Designing a minibinder against a CopY family regulator

A binding site that mixes nonpolar and charged side chains poses a chemical problem: a partner must cover the greasy surface without stripping water from charges it cannot pair. The target here, a CopY family transcriptional regulator from Actinomycetes, presents such a site, with leucine, valine, methionine and alanine lying among acidic and basic residues on a largely helical surface. The structures and binding effects described here are computed predictions, not measurements.

The target sequence is: MTQFGELEAAIMDAVWAAGRPLRVREVLERLDRDPEPAYNTVHTVTEILHRKGWLSKEKDGRAFRYGATKTREDYVAGLMGDALAVAEDRTATLARFVQQMQPREAEELHRLLGQAAAGEASK

The starting binder, 63 residues long, is: SNFLNDPEKAISFAKVLGALAKKFRNDPEFFSFLVSLLKKMLEKTKSEEVKETIRKILKELSQ

Predicted starting complex, target first:
């Protein structure tokens, strides 16, 4: 899975935050970028995201609305999944991702990972 | 300040684990590990929002 470009990421963030399908004009308004992207540029990248399967496209009168077909968590899981797919030990690799988090958060999750791994070993 | 009781962080992490489990159904040991981790989170959290989210995820994975 390929990581989003800057405008792709911004468009997806706007659609995810809205929680509903948006017209391209609504997407542009939510971007709040300086300089503001041209309408046609936003429309083109929105269509690219639709062709990549990240946005649905539904008719709304004479225009279209675009809604997220996948969540932000699906995107993160896709990126992590590509890394885990090539890992020799997926459980150990996930544990290393957890070690990248804040120390307090990592300690709690690391304990849970150990408990889950121990449960699997005893089977 | 506890991760498991911060609904924003815990729910997001649980959803990532659920999506990974869907991707790795073809690896039964890793799939079982991910399901076990979700179940441990469900046991340990005091947040009803986190519990509800994890229950939905586990139901979806059992289908």
């Amino acid at each position: 899975m390929t990581q989003f470009g800057e405008l792709e990421a911004a468009i997806m963030d706007a659609v995810w935050a809205a929680g509903r399908p948006l017209r391209v004009r609504e997407v542009l308004e939510r971007l709040d970028r300086d300089p503001e992207p041209a309408y046609n540029t936003v429309h083109t990248v929105t269509e690219i995201l639709h062709r990549k399967g990240w946005l649905s496209k539904e008719k709304d009168g004479r225009a279209f609305r675009y809604g997220a077909t996948k969540t932000r968590e699906d995107y993160v899981a896709g990126l992590m999944g590509d890394a885990l797919a090539v890992a020799e030990d997926r459980t150990a690799t996930l544990a290393r991702f957890v070690q990248q988090m804040q120390p307090r958060e990592a300690e709690e999750l690391h304990r849970l990972l150990g408990q889950a791994a121990a449960g699997e070993a005893s089977k | 300040s506890n991760f498991l009781n911060d609904p924003e962080k815990a729910i997001s992490f649980a959803k990532v684990l659920g999506a990974l489990a869907k991707k790795f159904r073809n690896d039964p040991e890793f799939f079982s590990f991910l399901v076990s981790l979700l179940k441990k989170m469900l046991e340990k959290t005091k947040s009803e929002e986190v519990k509800e989210t994890i229950r939905k995820i586990l139901k979806e994975l059992s289908q």

In the starting model, the binder's first helix lays Val16, Leu20 and Phe24 along the target helix running through Glu73 to Ala85. Binder Asp27, in the following loop, forms a salt bridge with target Arg90. From the second helix, Phe30 meets target Leu84, Arg90 and Thr91, while Phe33 and Leu37 reach the region around target Leu113. Every mutation is made in the binder, and each trial is compared with the best design so far, called the reference.

Trial 1 introduces N2S, D27K, E29D and K44T, and the variant ranks far worse than the starting design. It cannot be placed reliably on the target, so only the old contacts offer clues. D27K puts a positive charge where the binder paired with target Arg90, and K44T shortens a side chain that rested on target Leu112. Charge repulsion is a plausible cause, although its effect cannot be separated from the other changes.

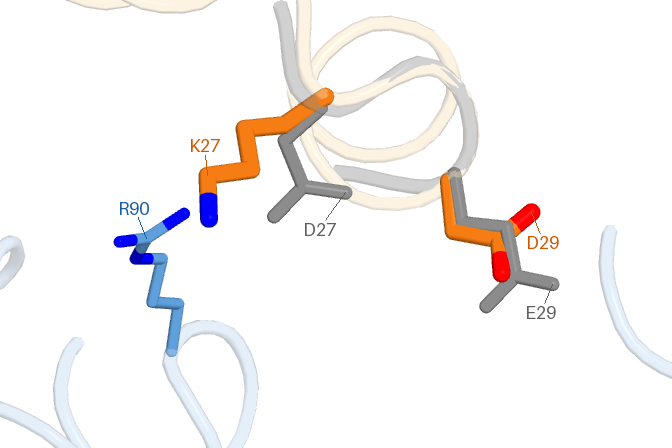
D27K and E29D near target Arg90, overlaid on the earlier pose, with old side chains in gray, new ones in orange and target residues in blue. Dashes in these pictures mark polar contacts in a single prediction; the discussion ignores those that don't recur across predictions.

Trial 2 combines S1W, N2M, A19F and F30M, and ranks far lower, with no dependable binding geometry. The first three positions originally only graze the target, whereas binder Phe30 lies against target Leu84, Arg90 and Thr91. A flexible methionine may be a poor substitute for that flat ring, or the added bulk elsewhere may not fit.

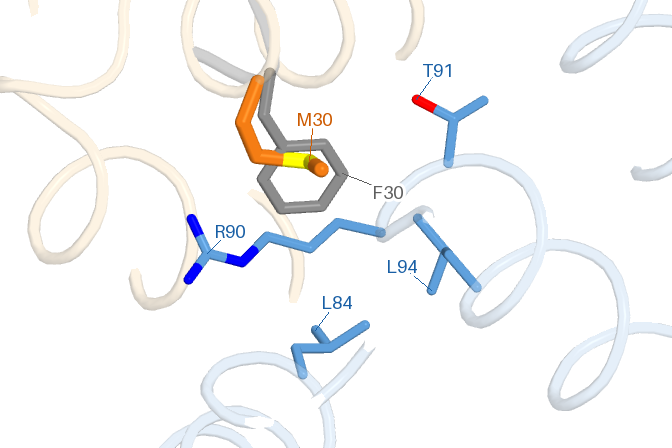
F30M overlaid on the earlier pose, with target Leu84, Arg90, Thr91 and Leu94.

With N2S and A19I, trial 3 ranks far better and becomes the reference. Binder Ser2, in the N-terminal loop, brushes target Glu108 much as asparagine did. The clearer change is in the first helix, where Ala19 scarcely reached target Asp74 and Ala77 but Ile19 sits against both and against Glu73. Isoleucine probably fills a gap over the small alanine and the carbon portions of the acidic side chains, though the two mutations are not tested separately.

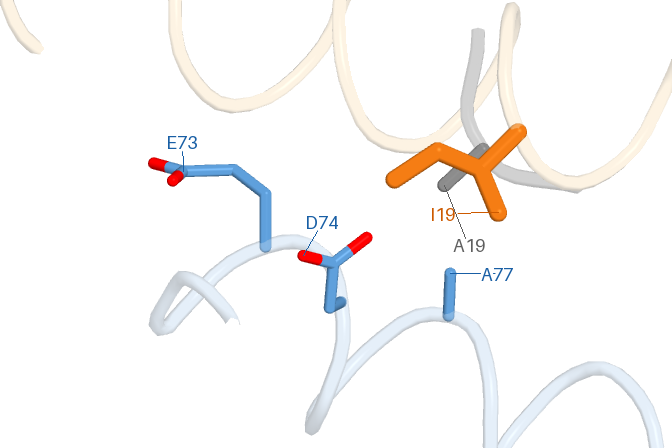
A19I with target Glu73, Asp74 and Ala77.

Trial 4 makes I19V and L34I, and the design ranks far worse. Binder Val19 keeps target Ala77 but loses Glu73 and Asp74, while Ile34 in the second helix gives up a marginal contact with target Leu94. A new contact between binder Val16 and target Met80 does not compensate. Valine is only one carbon smaller than isoleucine, which suggests that reach matters at position 19.

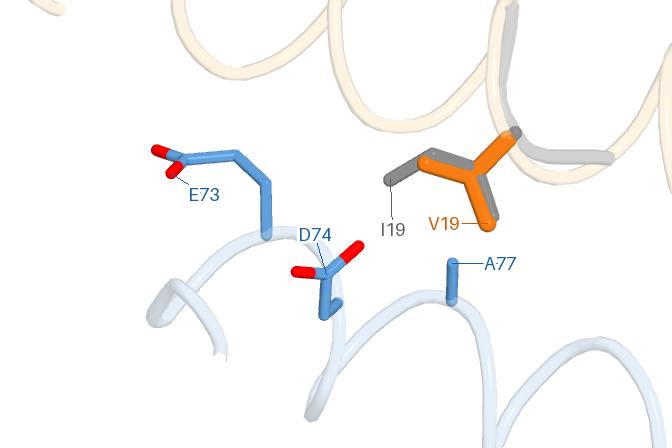
I19V with target Glu73, Asp74 and Ala77.

In trial 5, K40F and M41L leave the ranking about the same, and neither is kept. Binder Lys40 lay against target Gln115 and Ala116, whereas Phe40 meets Glu108, Leu109 and Leu112. Position 41 remains peripheral. Meanwhile binder Leu4 loses its own contacts with Glu108 and Leu112, so the ring may simply take over surface that was already covered.

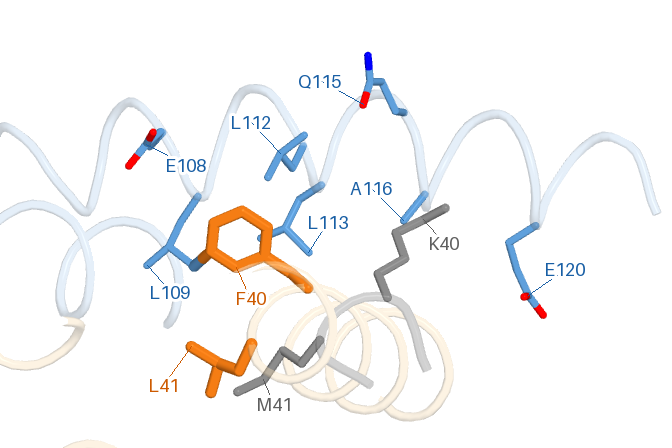
K40F and M41L with target Glu108, Leu109, Leu112, Gln115 and Ala116.

Trial 6, carrying V16I and S36L, ranks higher, and both mutations enter the reference. Binder Ile16 meets the same target residues as valine did: Glu73, Val76 and Ala77. In the second helix, Leu36 settles on target Ala116, which serine hardly reached. Each mutation adds nonpolar surface opposite an alanine, and either or both may improve the fit.

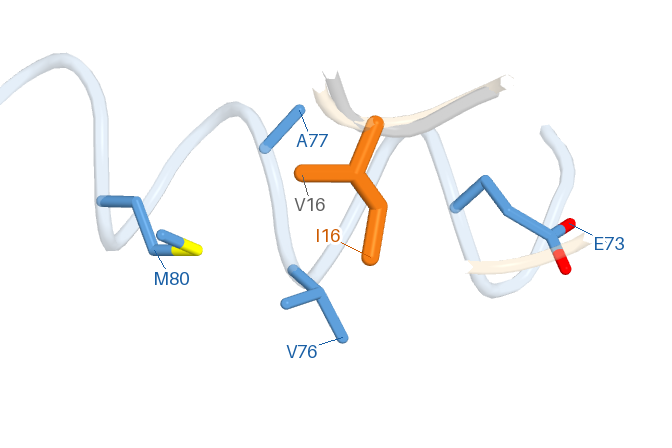
V16I with target Glu73, Val76, Ala77 and Met80.

Trial 7 tests F24Y and L37I and ranks far lower. Binder Tyr24 still lies against target Leu84 and Arg90, but hydrogen bonds to the backbone of Gly81 and Ala85 replace the packing that phenylalanine made there. Binder Ile37 keeps target Leu113 and loses Leu112. New hydrogen bonds need not be a net gain, since a hydroxyl must shed water to make them. That cost, or the altered packing at position 37, may explain the result.

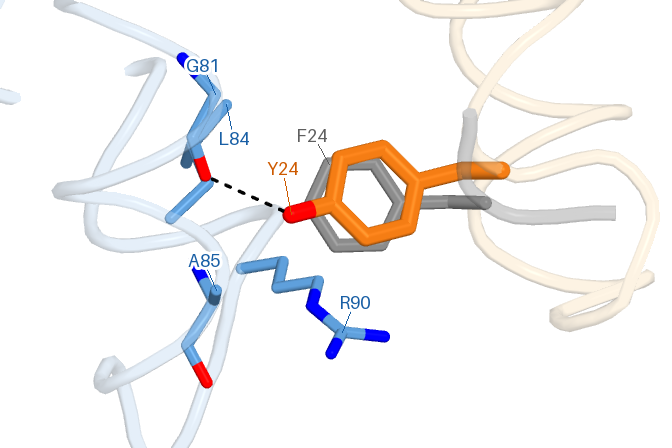
F24Y with target Gly81, Leu84, Ala85 and Arg90.

The F13N and F33Q variant of trial 8 ranks far worse, and its position on the target is uncertain. In the reference, binder Phe13 covers target Leu109, and Phe33 spans target Thr91, Leu113, Ala116 and Ala117. Replacing a ring on each helix with a polar amide probably leaves these largely nonpolar patches without a suitable partner.

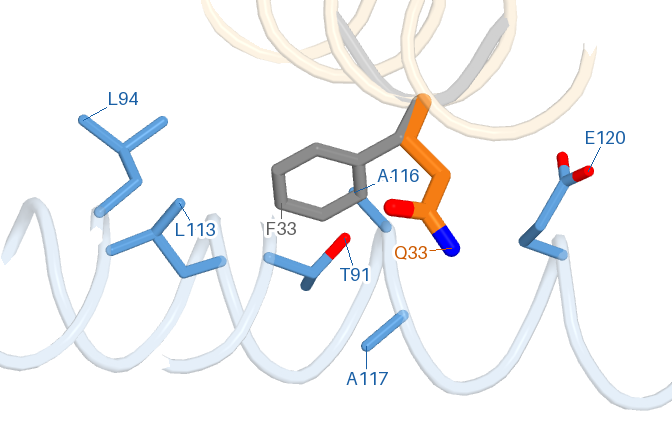
F33Q overlaid on the earlier pose, with target Thr91, Leu94, Leu113, Ala116 and Ala117.

Trial 9 applies S2N and I19A, restoring two starting residues, and ranks far lower. Binder Ala19 again falls short of the target patch formed by Glu73, Asp74 and Ala77. In the current reference, binder Ser2 and the backbone of Phe3 hydrogen bond to target Glu108, and these bonds also disappear. The reversal supports keeping Ser2 and Ile19 as a pair without dividing the credit between them.

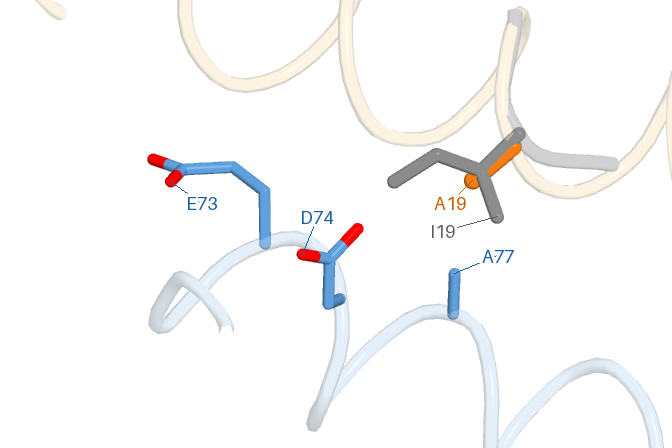
I19A with target Glu73, Asp74 and Ala77.

Trial 10 brings together E29K, K40W, K44R and T45S. It ranks better, and all four are carried forward. Where binder Lys40 rested on target Gln115, Trp40 lies against Glu105, Leu109 and Leu112 and hydrogen bonds to Glu108. Tryptophan plausibly suits this mixed patch because its broad ring can cover leucines while its NH serves a polar partner. Binder Arg44 forms a salt bridge with target Glu105, replacing faint lysine contacts with Leu112 and Gln115. Binder Lys29 remains at the margin, and Ser45 has no lasting contact.

The binder also shifts on the target. Its Phe3 leaves target Glu105, Glu108 and Leu109 for Met101, and the backbones of Phe3 and Leu4 hydrogen bond to target Gln102. The gain may therefore reflect the whole rearrangement.

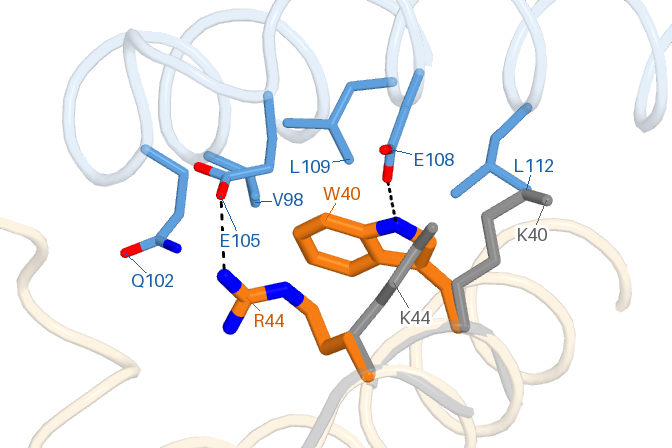
K40W and K44R with target Glu105, Glu108, Leu109 and Leu112, the old binder overlaid on the new pose.

With P28R and F30Y, trial 11 ranks worse. Neither residue at binder position 28 engages the target. Tyr30 retains target Arg90, Thr91 and Leu94 and adds a backbone hydrogen bond with Thr91, but loses Leu84. Binder Leu20 also loses target Met80 and Leu84, and binder Lys23 loses Gly81. This loosening along the first helix seems to outweigh the new contacts of binder Lys29, including a salt bridge to target Asp89.

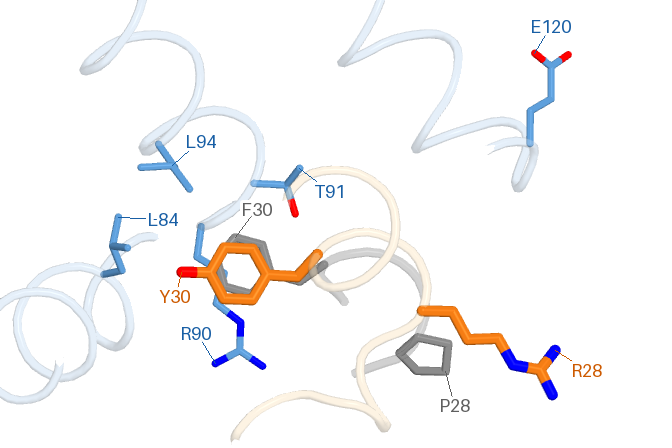
F30Y and P28R with target Leu84, Arg90, Thr91 and Leu94.

Trial 12 introduces L4F, I16E, L37F and W40Y, and ranks far lower, yielding no trustworthy model of the complex. I16E places a negative charge where isoleucine met target Val76, Ala77, Met80 and the like-charged Glu73. That is a likely liability, but the variant also replaces the tryptophan over target Leu109 and Leu112 and enlarges two binder leucines.

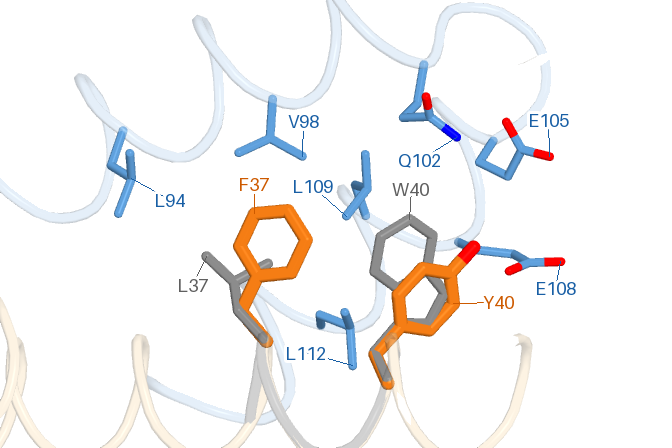
W40Y and L37F overlaid on the earlier pose, with target Leu94, Val98, Glu105, Glu108, Leu109 and Leu112.

In trial 13, F24M and D27Y give a design that ranks far worse and has no well-defined placement. Binder Phe24 had covered target Gly81, Leu84, Ala85 and Arg90, and Asp27 had paired with that same arginine. Removing the ring and the charge together probably undermines this end of the interface.

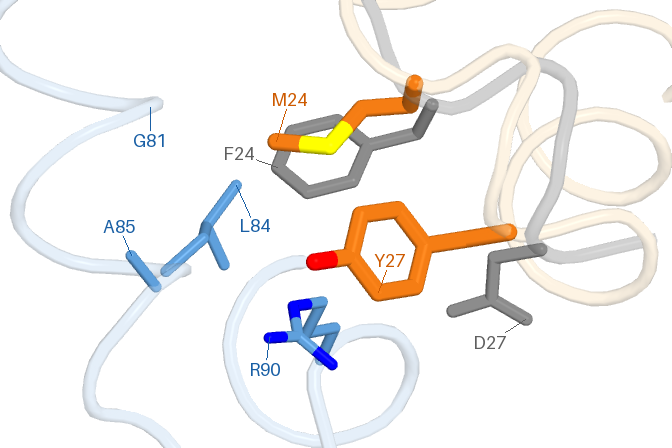
F24M and D27Y with target Gly81, Leu84, Ala85 and Arg90.

Trial 14 pairs I19A with W40F and ranks far lower. Binder Ala19 once more only skims target Asp74 and Ala77. Phe40, which lacks a ring NH to offer target Glu108, leaves the tryptophan's patch for Gln115 and Ala116, and the binder's N-terminal hydrogen bonds to target Gln102 vanish. Phenylalanine did reach the leucine patch in trial 5, so its placement appears to depend on the surrounding sequence. Both mutations may contribute to the loss.

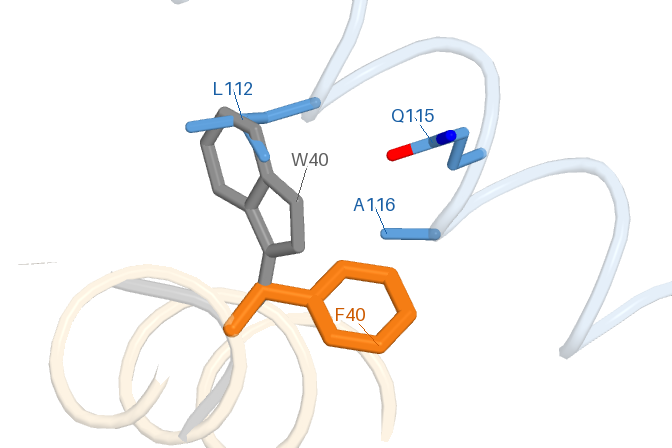
W40F with target Leu112, Gln115 and Ala116, the old binder overlaid on the new pose.

Trial 15 makes I16W, P28K, L36S and R44K, and ranks far worse, with contacts too uncertain to interpret. Tryptophan may be too large for the space binder Ile16 occupies beside target Val76, Ala77 and Met80. The variant also removes the leucine that met target Gln115 and Ala116, and changes the salt-bridge partner of target Glu105.

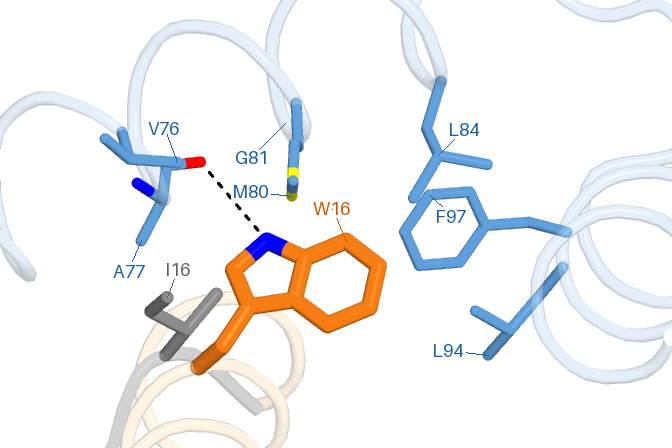
I16W with target Val76, Ala77, Met80, Leu84, Leu94 and Phe97.

The S1F, I19R, L20A and K29R variant of trial 16 ranks far lower and finds no reliable seat on the target. Binder positions 1 and 29 were peripheral, but Leu20 covered target Ala77, Met80 and Leu84, so alanine probably leaves a hollow. Arg19 might seem a good match for target Glu73 and Asp74, yet any attraction it offers is insufficient in this combination.

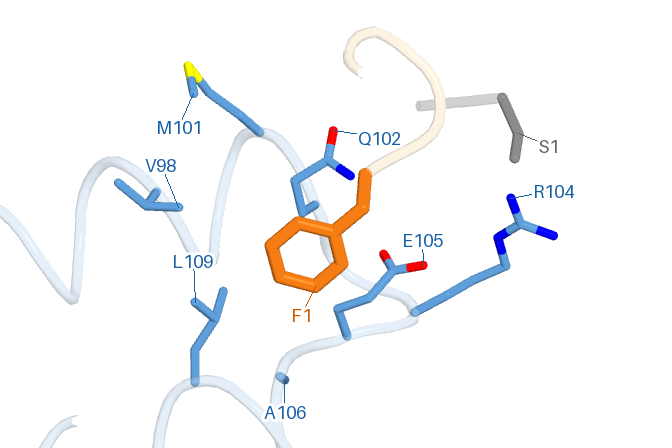
S1F overlaid on the earlier pose, with target Met101, Gln102, Arg104 and Glu105.

Trial 17 combines I16A, L17I, L36S and L37F, and ranks far worse. No convincing bound arrangement emerges. Trimming binder Ile16 and Leu36 presumably sacrifices packing around target Ala77 and Ala116. The other mutations reshape leucines that only lightly touched target Leu94 and, for Leu37, nearby nonpolar residues, and their share of the effect is unknown.

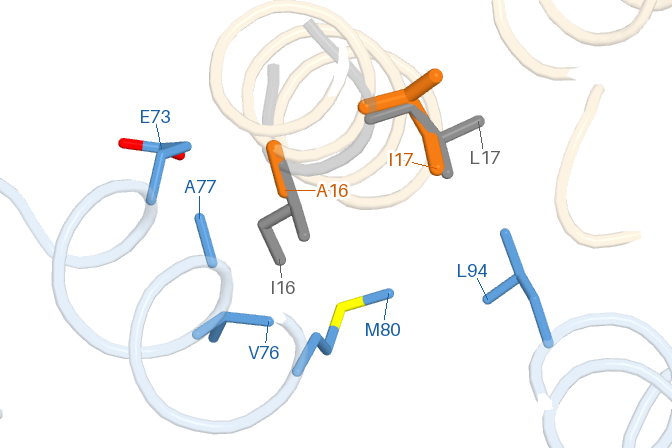
I16A and L17I with target Glu73, Val76, Ala77, Met80 and Leu94.

The best design overall is the reference established in trial 10, carrying N2S, V16I, A19I, E29K, S36L, K40W, K44R and T45S. It ranks far better than the start, and its interface is predicted with confidence.

Its sequence is: SSFLNDPEKAISFAKILGILAKKFRNDPKFFSFLVLLLKWMLERSKSEEVKETIRKILKELSQ

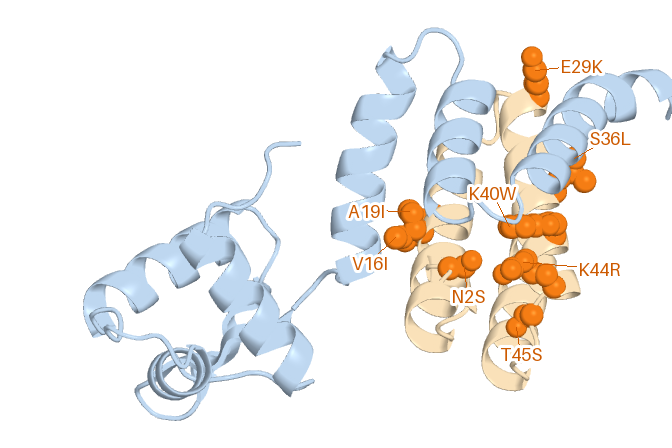
The final complex, with the target in pale blue, the binder in pale orange and side chains that differ from the start as orange spheres.

Against this target, the predictions favor closely fitted nonpolar side chains bordered by complementary charges. On the binder's first helix, they favor Ile16, Ile19 and Leu20 around target Ala77, with Phe13 over target Val98 and Met101. Binder Phe24, Phe30 and Phe33 supply rings for the surface around target Leu84, Thr91 and Leu94. Farther along the second helix, Leu36 covers target Ala116, and Trp40 covers Leu109 and Leu112 while hydrogen bonding to Glu108. At the edges, binder Lys23, Asp27 and Arg44 pair with target Asp82, Arg90 and Glu105 respectively, and the N-terminal backbone engages target Gln102.

Because every trial changes several residues, the cautions for individual positions remain inferences. The predictions disfavor designs that shrink, charge or greatly enlarge the isoleucines at 16 and 19, trim Leu20 or Leu36, or remove the acid at 27. They also disfavor designs that exchange the interface phenylalanines for methionine, amides or tyrosine, even when the exchange adds a hydrogen bond.